Interviewer: What is the target?

Designer: A bacterial SAM-dependent methyltransferase, or possibly one domain of it.

Interviewer: And the site?

Designer: A patch of helices and loops offering both greasy and polar side chains. The structures and every effect on binding are computed predictions, not measurements.

Interviewer: Here is the target sequence: MSSNVYQSADSKPGFTEAEDARRSAPAALRNREPIREVLVRVLPTTGTVLEIAAGTGEHAVAFAAALPGVTWLPSDPEPGMRASIAAHAAAEGVANVAEPLDLDVSADTWPVERADALVCINLLHISPWAATQGLFAGCARILPPGAPVVVYGPFTRDGAHTSESNAKFDAQLRSKNPEWGIRDVAEVAGDAQRHGVALDEVVEMPANNLILVMRMTSDRRA

And here is the starting minibinder, 63 residues long: MSKEIVKIRKLLKELIKEIEEMREEKEENSDDGELTEEEYAEYESKIDMLRFSLGRIERNNNR

The two are predicted to dock like this:
């Protein structure tokens, strides 16, 4: 029995309410394919991939399915988000998505000792700078040399927005929280470098977003 | 931390509404009342990002 029969109340098999409750999130899935192409290219084919701030879990199940040899380890500090991640994994029948971690990126310790790669989608601009610092400090604690770190979102380049819509978005973010805002590639890379995480590649994505492909350096005593 | 998360979720909901309003305003101000595919995708991408983080499943609203 899937979760779709949870409202039957009579425990009868073959309940059709699950089919009526199904929804497509086509708008939420538009960026999934371009991101997937980069992830398949840069992530390892085995081991554990930690996802920071996995949100609803719609990306986690899609990416885990595309990399069946890895364990996809999603995380989010919000218990409702973790419940959503688990529900999506169960509904899609994706076997390689682990139980979501209660992980606050800014915490001095994470409830994971080691991973082989890290993925962070849409976090840095909707969080204080301390979250960016926490992300790379966490990478230094748990990732081995050579491990990829993949960060997706809108960014500025050399202090300039790549589109008018990004500039408007940045203004709205800052109006809600002055500690939020679209980050600059060089500033992010500079903070990463202080923690032994080097920027390898900047990939242009649809809708004026970027992927920053980064890697743990081989010398952790830099 | 849970209090901060609740506040962040409220701000995300407000942002979604504001981006939706910007999209509508852009449509109204366009020459033919329609966004190009590229313009539409840019607004939808921002809404998707915000919803991706918001945890819509716990609201249990059919959309």
């Amino acid at each position: 029995m899937s979760s779709n029969v949870y409202q039957s109340a009579d425990s009868k098999p073959g309940f059709t309410e699950a089919e009526d409750a199904r929804r497509s999130a086509p708008a939420a899935l538009r960026n999934r394919e371009p991101i997937r192409e980069v992830l398949v290219r840069v992530l390892p084919t085995t081991g554990t991939v930690l996802e920071i701030a996995a949100g609803t879990g719609e990306h986690a199940v899609a990416f885990a399915a595309a990399l069946p040899g890895v364990t996809w380890l999603p995380s989010d500090p919000e218990p409702g988000m973790r419940a959503s991640i688990a529900a999506h994994a169960a509904a899609e029948g994706v076997a390689n998505v682990a139980e979501p971690l209660d992980l606050d990126v800014s915490a001095d310790t994470w409830p994971v000792e080691r991973a082989d790669a890290l993925v962070c989608i849409n976090l840095l601009h909707i969080s204080p700078w301390a979250a960016t610092q926490g992300l790379f400090a966490g990478c230094a604690r748990i990732l081995p040399p050579g491990a990829p770190v993949v960060v997706y979102g809108p960014f500025t380049r050399d202090g300039a927005h790549t589109s008018e819509s990004n500039a408007k978005f940045d203004a709205q973010l800052r109006s809600k929280n002055p500690e939020w805002g679209i980050r600059d590639v060089a500033e992010v890379a500079g903070d990463a470098q202080r923690h032994g995480v080097a920027l390898d590649e900047v990939v242009e994505m649809p809708a004026n977003n970027l992927i920053l492909v980064m890697r743990m350096t081989s010398d952790r005593r830099a | 931390m849970s209090k901060e998360i609740v506040k962040i979720r409220k701000l995300l909901k407000e942002l979604i509404k504001e981006i939706e309003e910007m999209r509508e305003e852009k449509e109204e101000n366009s020459d033919d009342g329609e966004l190009t595919e590229e313009e539409y995708a840019e607004y939808e991408s921002k809404i998707d990002m915000l919803r991706f983080s918001l945890g819509r499943i716990e609201r249990n609203n059919n959309r």

How do they meet?

Designer: The binder's first helix lies against target Q172, L173, K176 and W180, while its second runs past target S165, N166, F169 and N122. Each mutant is compared with the parent sequence, meaning the best design so far.

Interviewer: What happens with E14D, M49Y, L54K and E58L?

Designer: Predicted affinity falls, and the parent stays. In the parent, binder E14 forms a salt bridge with target K176, and M49 rests against target N122, P154 and N209. Binder L54 and E58 only graze the target. The mutant cannot be placed reliably, so its contacts offer no explanation.

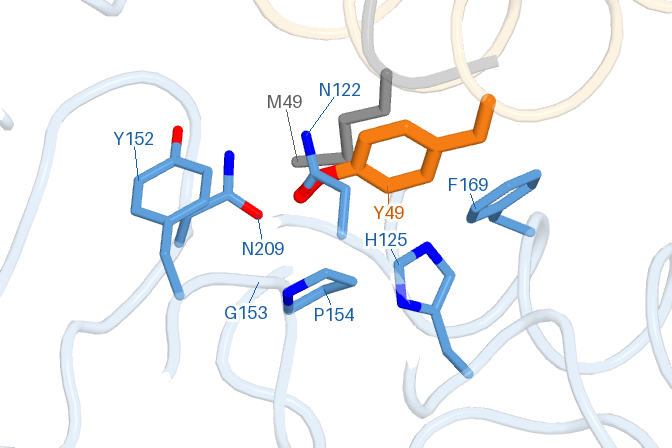
M49Y near target N122, P154 and N209, with the old side chain gray, the new one orange and target residues blue. Only one of the repeated predictions is pictured each time, with dashes for its possible hydrogen bonds; the description keeps to bonds found in a majority of the models.

Interviewer: How about M22D with M49Q?

Designer: Predicted affinity rises sharply, making this the parent sequence. Binder M22 merely leans on target Q172, whereas aspartate hydrogen-bonds to it and forms a salt bridge with target K168. Glutamine at 49 keeps touching target N122 and adds a hydrogen bond to target H125. Both changes plausibly give polar neighbors better partners than methionine, but they arrive together and the pose shifts, so neither gets sole credit.

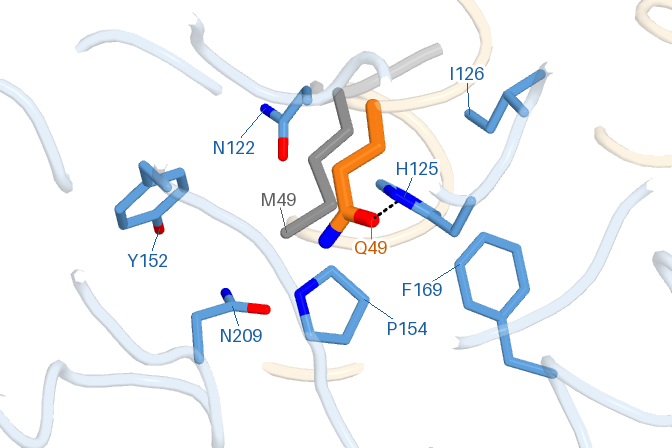
M49Q beside target N122, H125 and I126.

Interviewer: And R9F with D22R?

Designer: That lowers predicted affinity, so we keep the parent. Binder position 9 has no stable contact either way. Arginine at 22 still hydrogen-bonds to target Q172 but cannot pair with the positive K168, a likely cost. As the pose moves, binder E18 gains a hydrogen bond to Q172, while binder L15 leaves target L173 and W180.

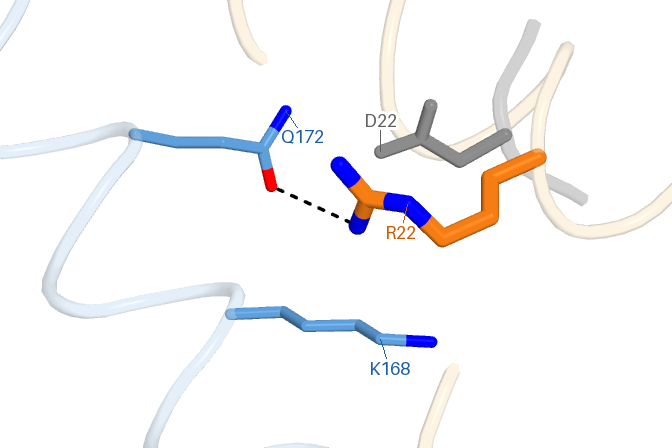
D22R with target K168 and Q172.

Interviewer: What do L11Q, I19L, E42D and N62S do together?

Designer: Predicted affinity rises, and they all carry forward. Binder L11 simply packs against target K176. Glutamine there also touches target W180 and hydrogen-bonds to N177 and the K176 backbone, so its polar tip may help. Position 19 stays on target F169, the shorter D42 keeps hydrogen bonds to target S165 and N208, and 62 remains uninvolved. In the shifted pose, binder Y40 meets target R30 and binder R59 meets target E78.

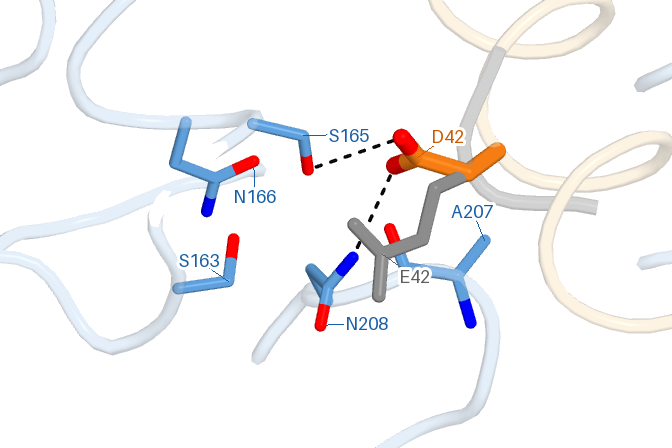
E42D among target S165, A207 and N208.

Interviewer: What about L19F and R59Y?

Designer: There is a large fall in predicted affinity, and both are dropped. Phenylalanine at 19 touches target Q172 as well as F169, and tyrosine at 59 adds target P79 to E78. However, binder D22 loses its hydrogen bond to Q172. The ring at 19 may crowd that spot, and removing a positive charge near E78 may also hurt.

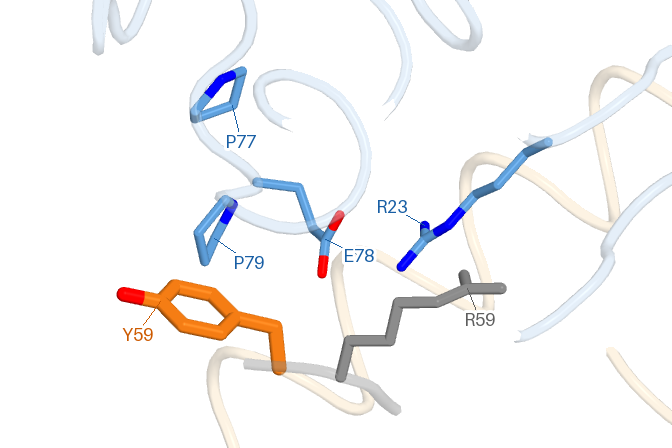
R59Y near target R23, E78 and P79.

Interviewer: Suppose the changes are L19V, D22E, D42N and D48E.

Designer: Predicted affinity falls steeply, leaving the parent in place. The smaller valine no longer reaches target F169, and neutral N42 loses the hydrogen bonds to target S165 and N208. Binder K46 also gives up its bond to target N166. These losses look more telling than E22, which keeps aspartate's partners, or position 48, which moves from target A27 to A28.

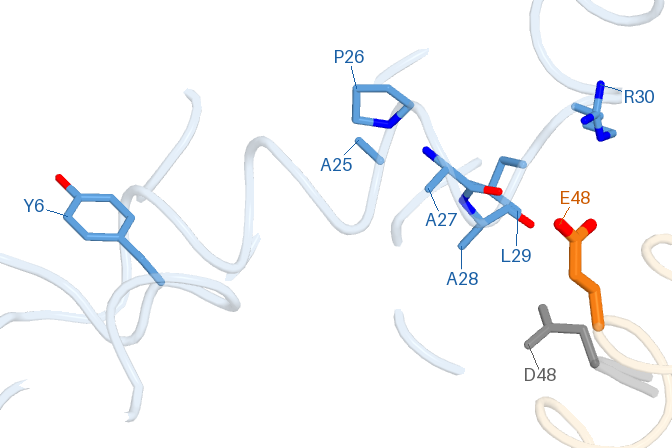
D48E beside target A27 and A28.

Interviewer: How does L50A with R56K fare?

Designer: Predicted affinity is about level, so the parent stands. Alanine at 50 loses target F169, and lysine at 56 loses arginine's salt bridge to target D76 and its contact with E78. Binder E14 and L15 shed contacts too. The structure does not explain why this costs so little.

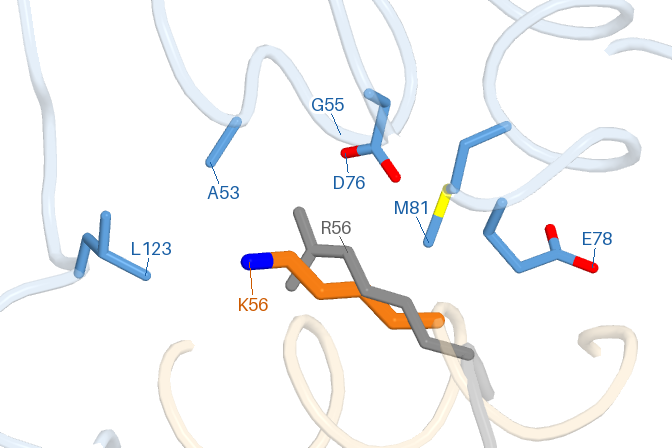
R56K with target D76, E78 and L123.

Interviewer: And D48E paired with F52Q?

Designer: This mutant raises predicted affinity and becomes the parent sequence. Binder D48 touches target A27, but glutamate has no lasting partner here. Binder F52 lies against target T56 and M81, while glutamine just brushes M81. Contacts do not account for the gain, though the ring at 52 seems dispensable.

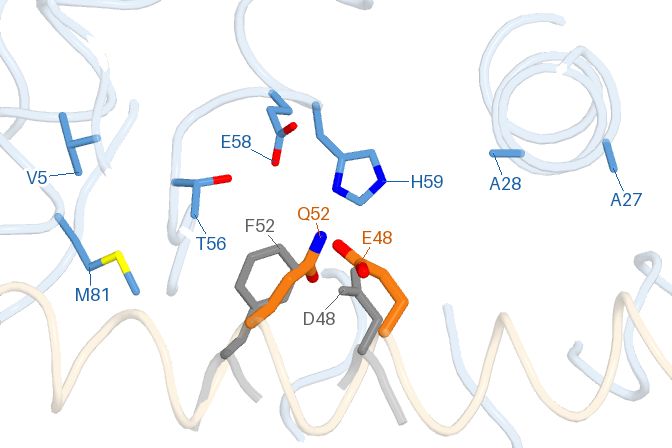
F52Q and D48E near target A27, T56 and M81.

Interviewer: What comes of E37H, Y40I, L50V and R63E?

Designer: Predicted affinity hardly moves, and none is kept. Histidine at 37 gains contact with target R30, and valine at 50 still reaches target F169, while binder L15 slips off target W180. Positions 40 and 63 have no regular partner before or after. Position 50 again appears to tolerate a smaller side chain.

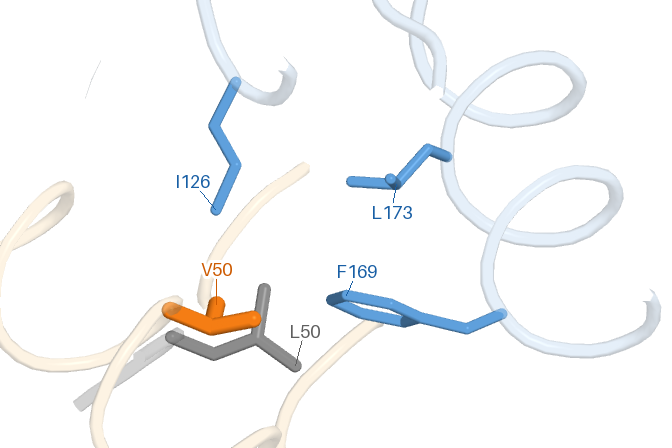
L50V with target I126, F169 and L173.

Interviewer: What if we take Y40S and Q49K?

Designer: Predicted affinity falls, and the parent is retained. Neither residue at 40 holds a contact. Lysine at 49 still touches target N122, but the pose shifts and the hydrogen bond to target H125 disappears. Glutamine's neutral amide can both donate and accept, which may suit that histidine better than a charged amine.

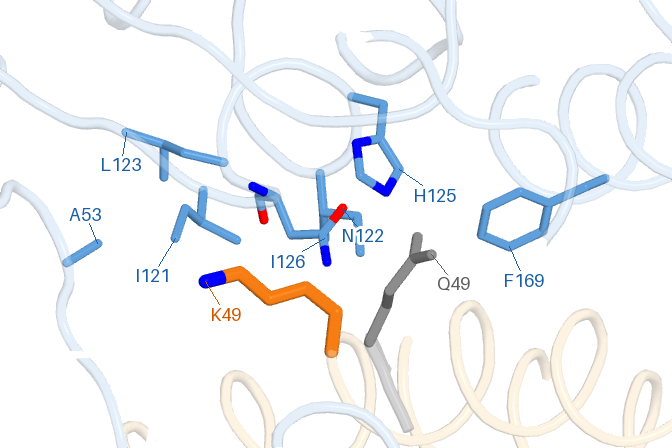
Q49K beside target N122 and H125.

Interviewer: Now L15I, E18L, D22N and R59K?

Designer: Down goes predicted affinity, so these are discarded. Isoleucine at 15 keeps leucine's partners, but L18 and N22 forfeit the salt bridges to target K176 and K168, probably a cost. Lysine at 59 touches target E78 yet sits near the like-charged target R23. Binder S45 also loses its hydrogen bond to target N209.

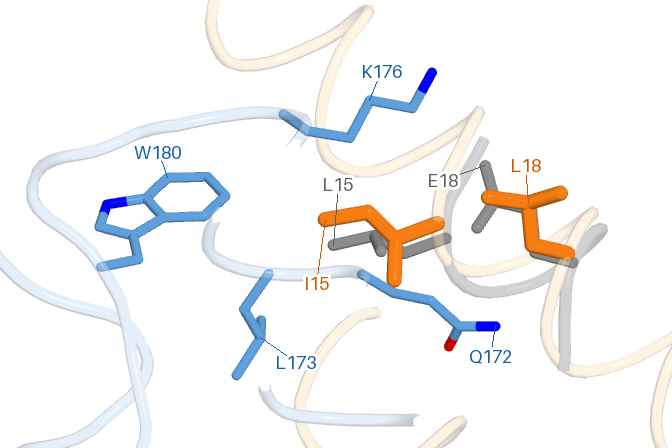
L15I and E18L against target Q172, L173, K176 and W180.

Interviewer: What is the result of Q49L with R56W?

Designer: Predicted affinity falls a long way, and the parent stays. Leucine at 49 touches target N122 but cannot hydrogen-bond to H125. Tryptophan at 56 trades the salt bridge with target D76 for packing on target T56 and S84, with a hydrogen bond to the latter. The binder repositions, losing its hydrogen bonds to target N177 and N209, and the new contacts apparently fail to compensate.

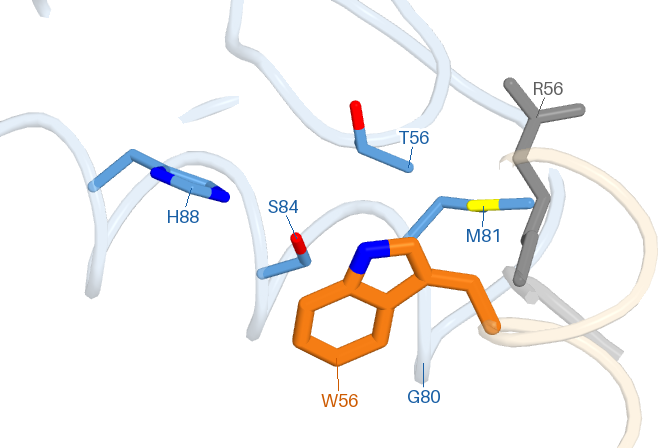
R56W near target T56, M81 and S84, with the old binder laid onto the new pose.

Interviewer: And R56W alongside G55L?

Designer: Predicted affinity falls here too, so neither carries forward. Binder G55 grazes target M81, and leucine finds no stable partner. Tryptophan at 56 touches target E78 and M81 but loses D76. Both tryptophan mutants fare worse, hinting that a bulky ring suits this acidic patch poorly, though it never appears alone.

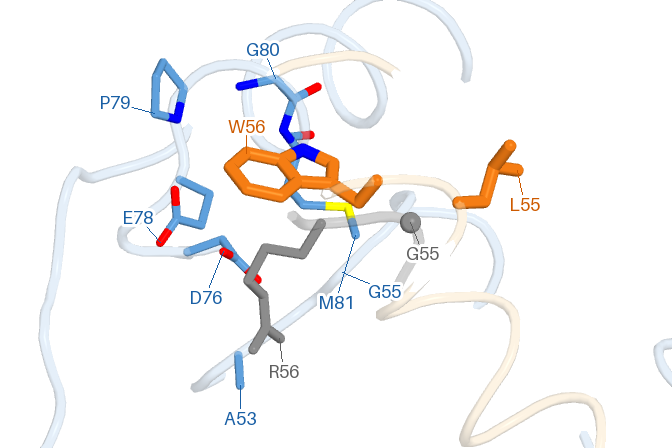
R56W and G55L near target D76, E78 and M81.

Interviewer: How about Y40F, K46R, Q52N and R56K?

Designer: These bring a large fall in predicted affinity and are set aside. Arginine at 46 keeps lysine's hydrogen bond to target N166 and adds bonds to S165, K56 still pairs with target D76, and positions 40 and 52 contribute little either way. The trouble may lie elsewhere: binder L15, S45 and L50 lose target W180, N209 and F169, respectively.

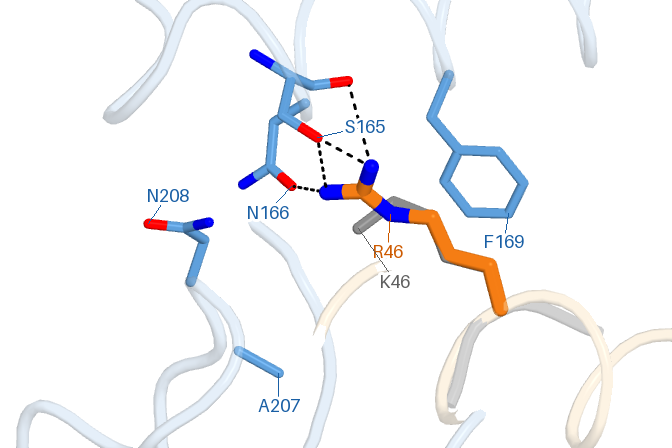
K46R among target S165, N166 and F169.

Interviewer: What does K46R do with E44D?

Designer: Predicted affinity falls, and the parent holds. Aspartate at 44 gains a salt bridge to target R30, and arginine at 46 keeps target N166 and F169 while bonding to the A207 backbone. But the pose shifts, separating binder L19 from F169 and binder R56 from target D76. The larger head of arginine may unsettle the packing around F169.

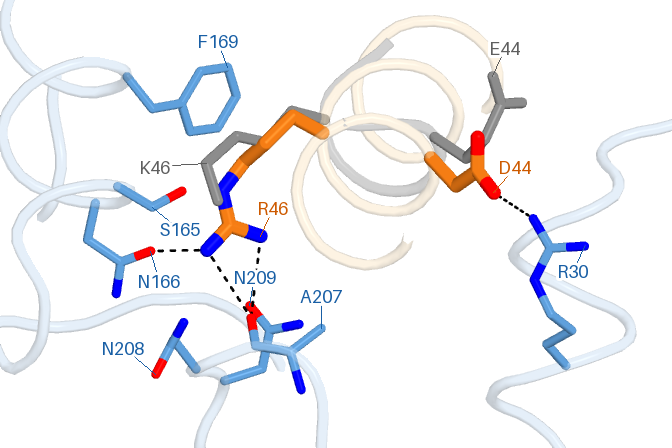
K46R and E44D with target R30, N166, F169 and A207.

Interviewer: And I5N with S53A?

Designer: Predicted affinity rises, giving a new parent sequence. Binder position 5 has no consistent contact either way. Serine at 53 only skims target I126, while alanine packs against it. A methyl group plausibly suits that greasy neighbor, and alanine favors helices, though the two changes are not separated. The gain comes despite binder R56 losing its salt bridge to target D76.

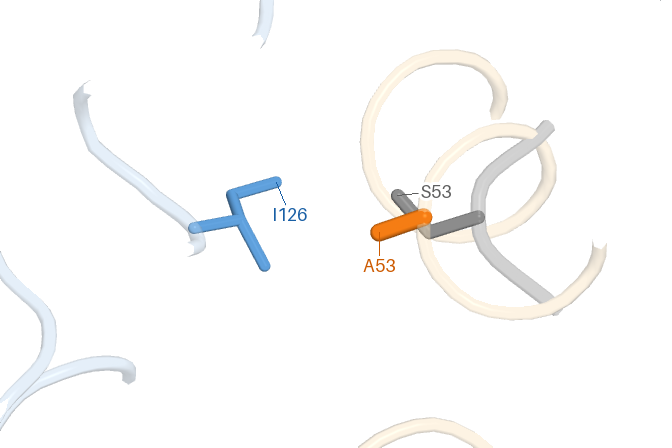
S53A beside target I126.

Interviewer: Which design is best overall?

Designer: That mutant, with a confidently modelled interface and predicted affinity far above the start. It carries I5N, L11Q, I19L, M22D, E42D, D48E, M49Q, F52Q, S53A and N62S.

Its sequence is: MSKENVKIRKQLKELIKELEEDREEKEENSDDGELTEEEYADYESKIEQLRQALGRIERNNSR

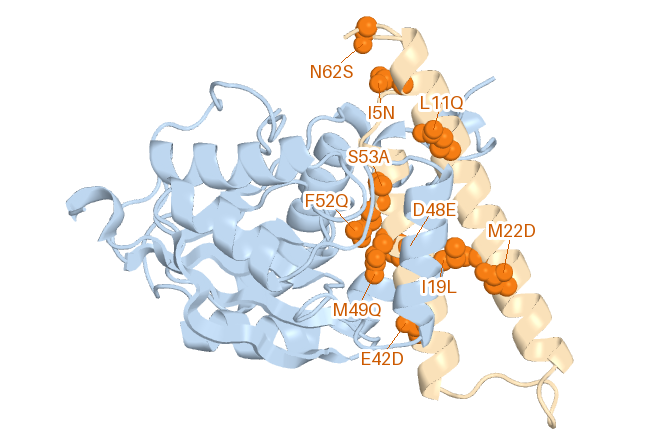
The final complex, with the target pale blue, the binder pale orange and side chains that differ from the start as orange spheres.

Interviewer: So what does this target want from a binder?

Designer: The predictions favor nonpolar packing flanked by well-matched polar groups, although every change comes with others. On the first helix, that means aliphatic I8, L12 and L15 against target W180, and leucine at 19 on target F169. Acids at 14, 18 and 22 meet target K176 and K168, and glutamine at 11 bonds to target N177.

On the second helix, they favor D42, S45 and K46 hydrogen-bonding to target S165, N208, N209 and N166, glutamine at 49 for target H125, and alanine at 53 against target I126. Position 50 looks forgiving, and the salt bridge from 56 appears optional.

Changes to avoid, judging by the mutants with lower predicted affinity, are removing the acids at 18, 22 or 42, resizing 19, replacing glutamine at 49, and putting arginine at 46 or tryptophan at 56.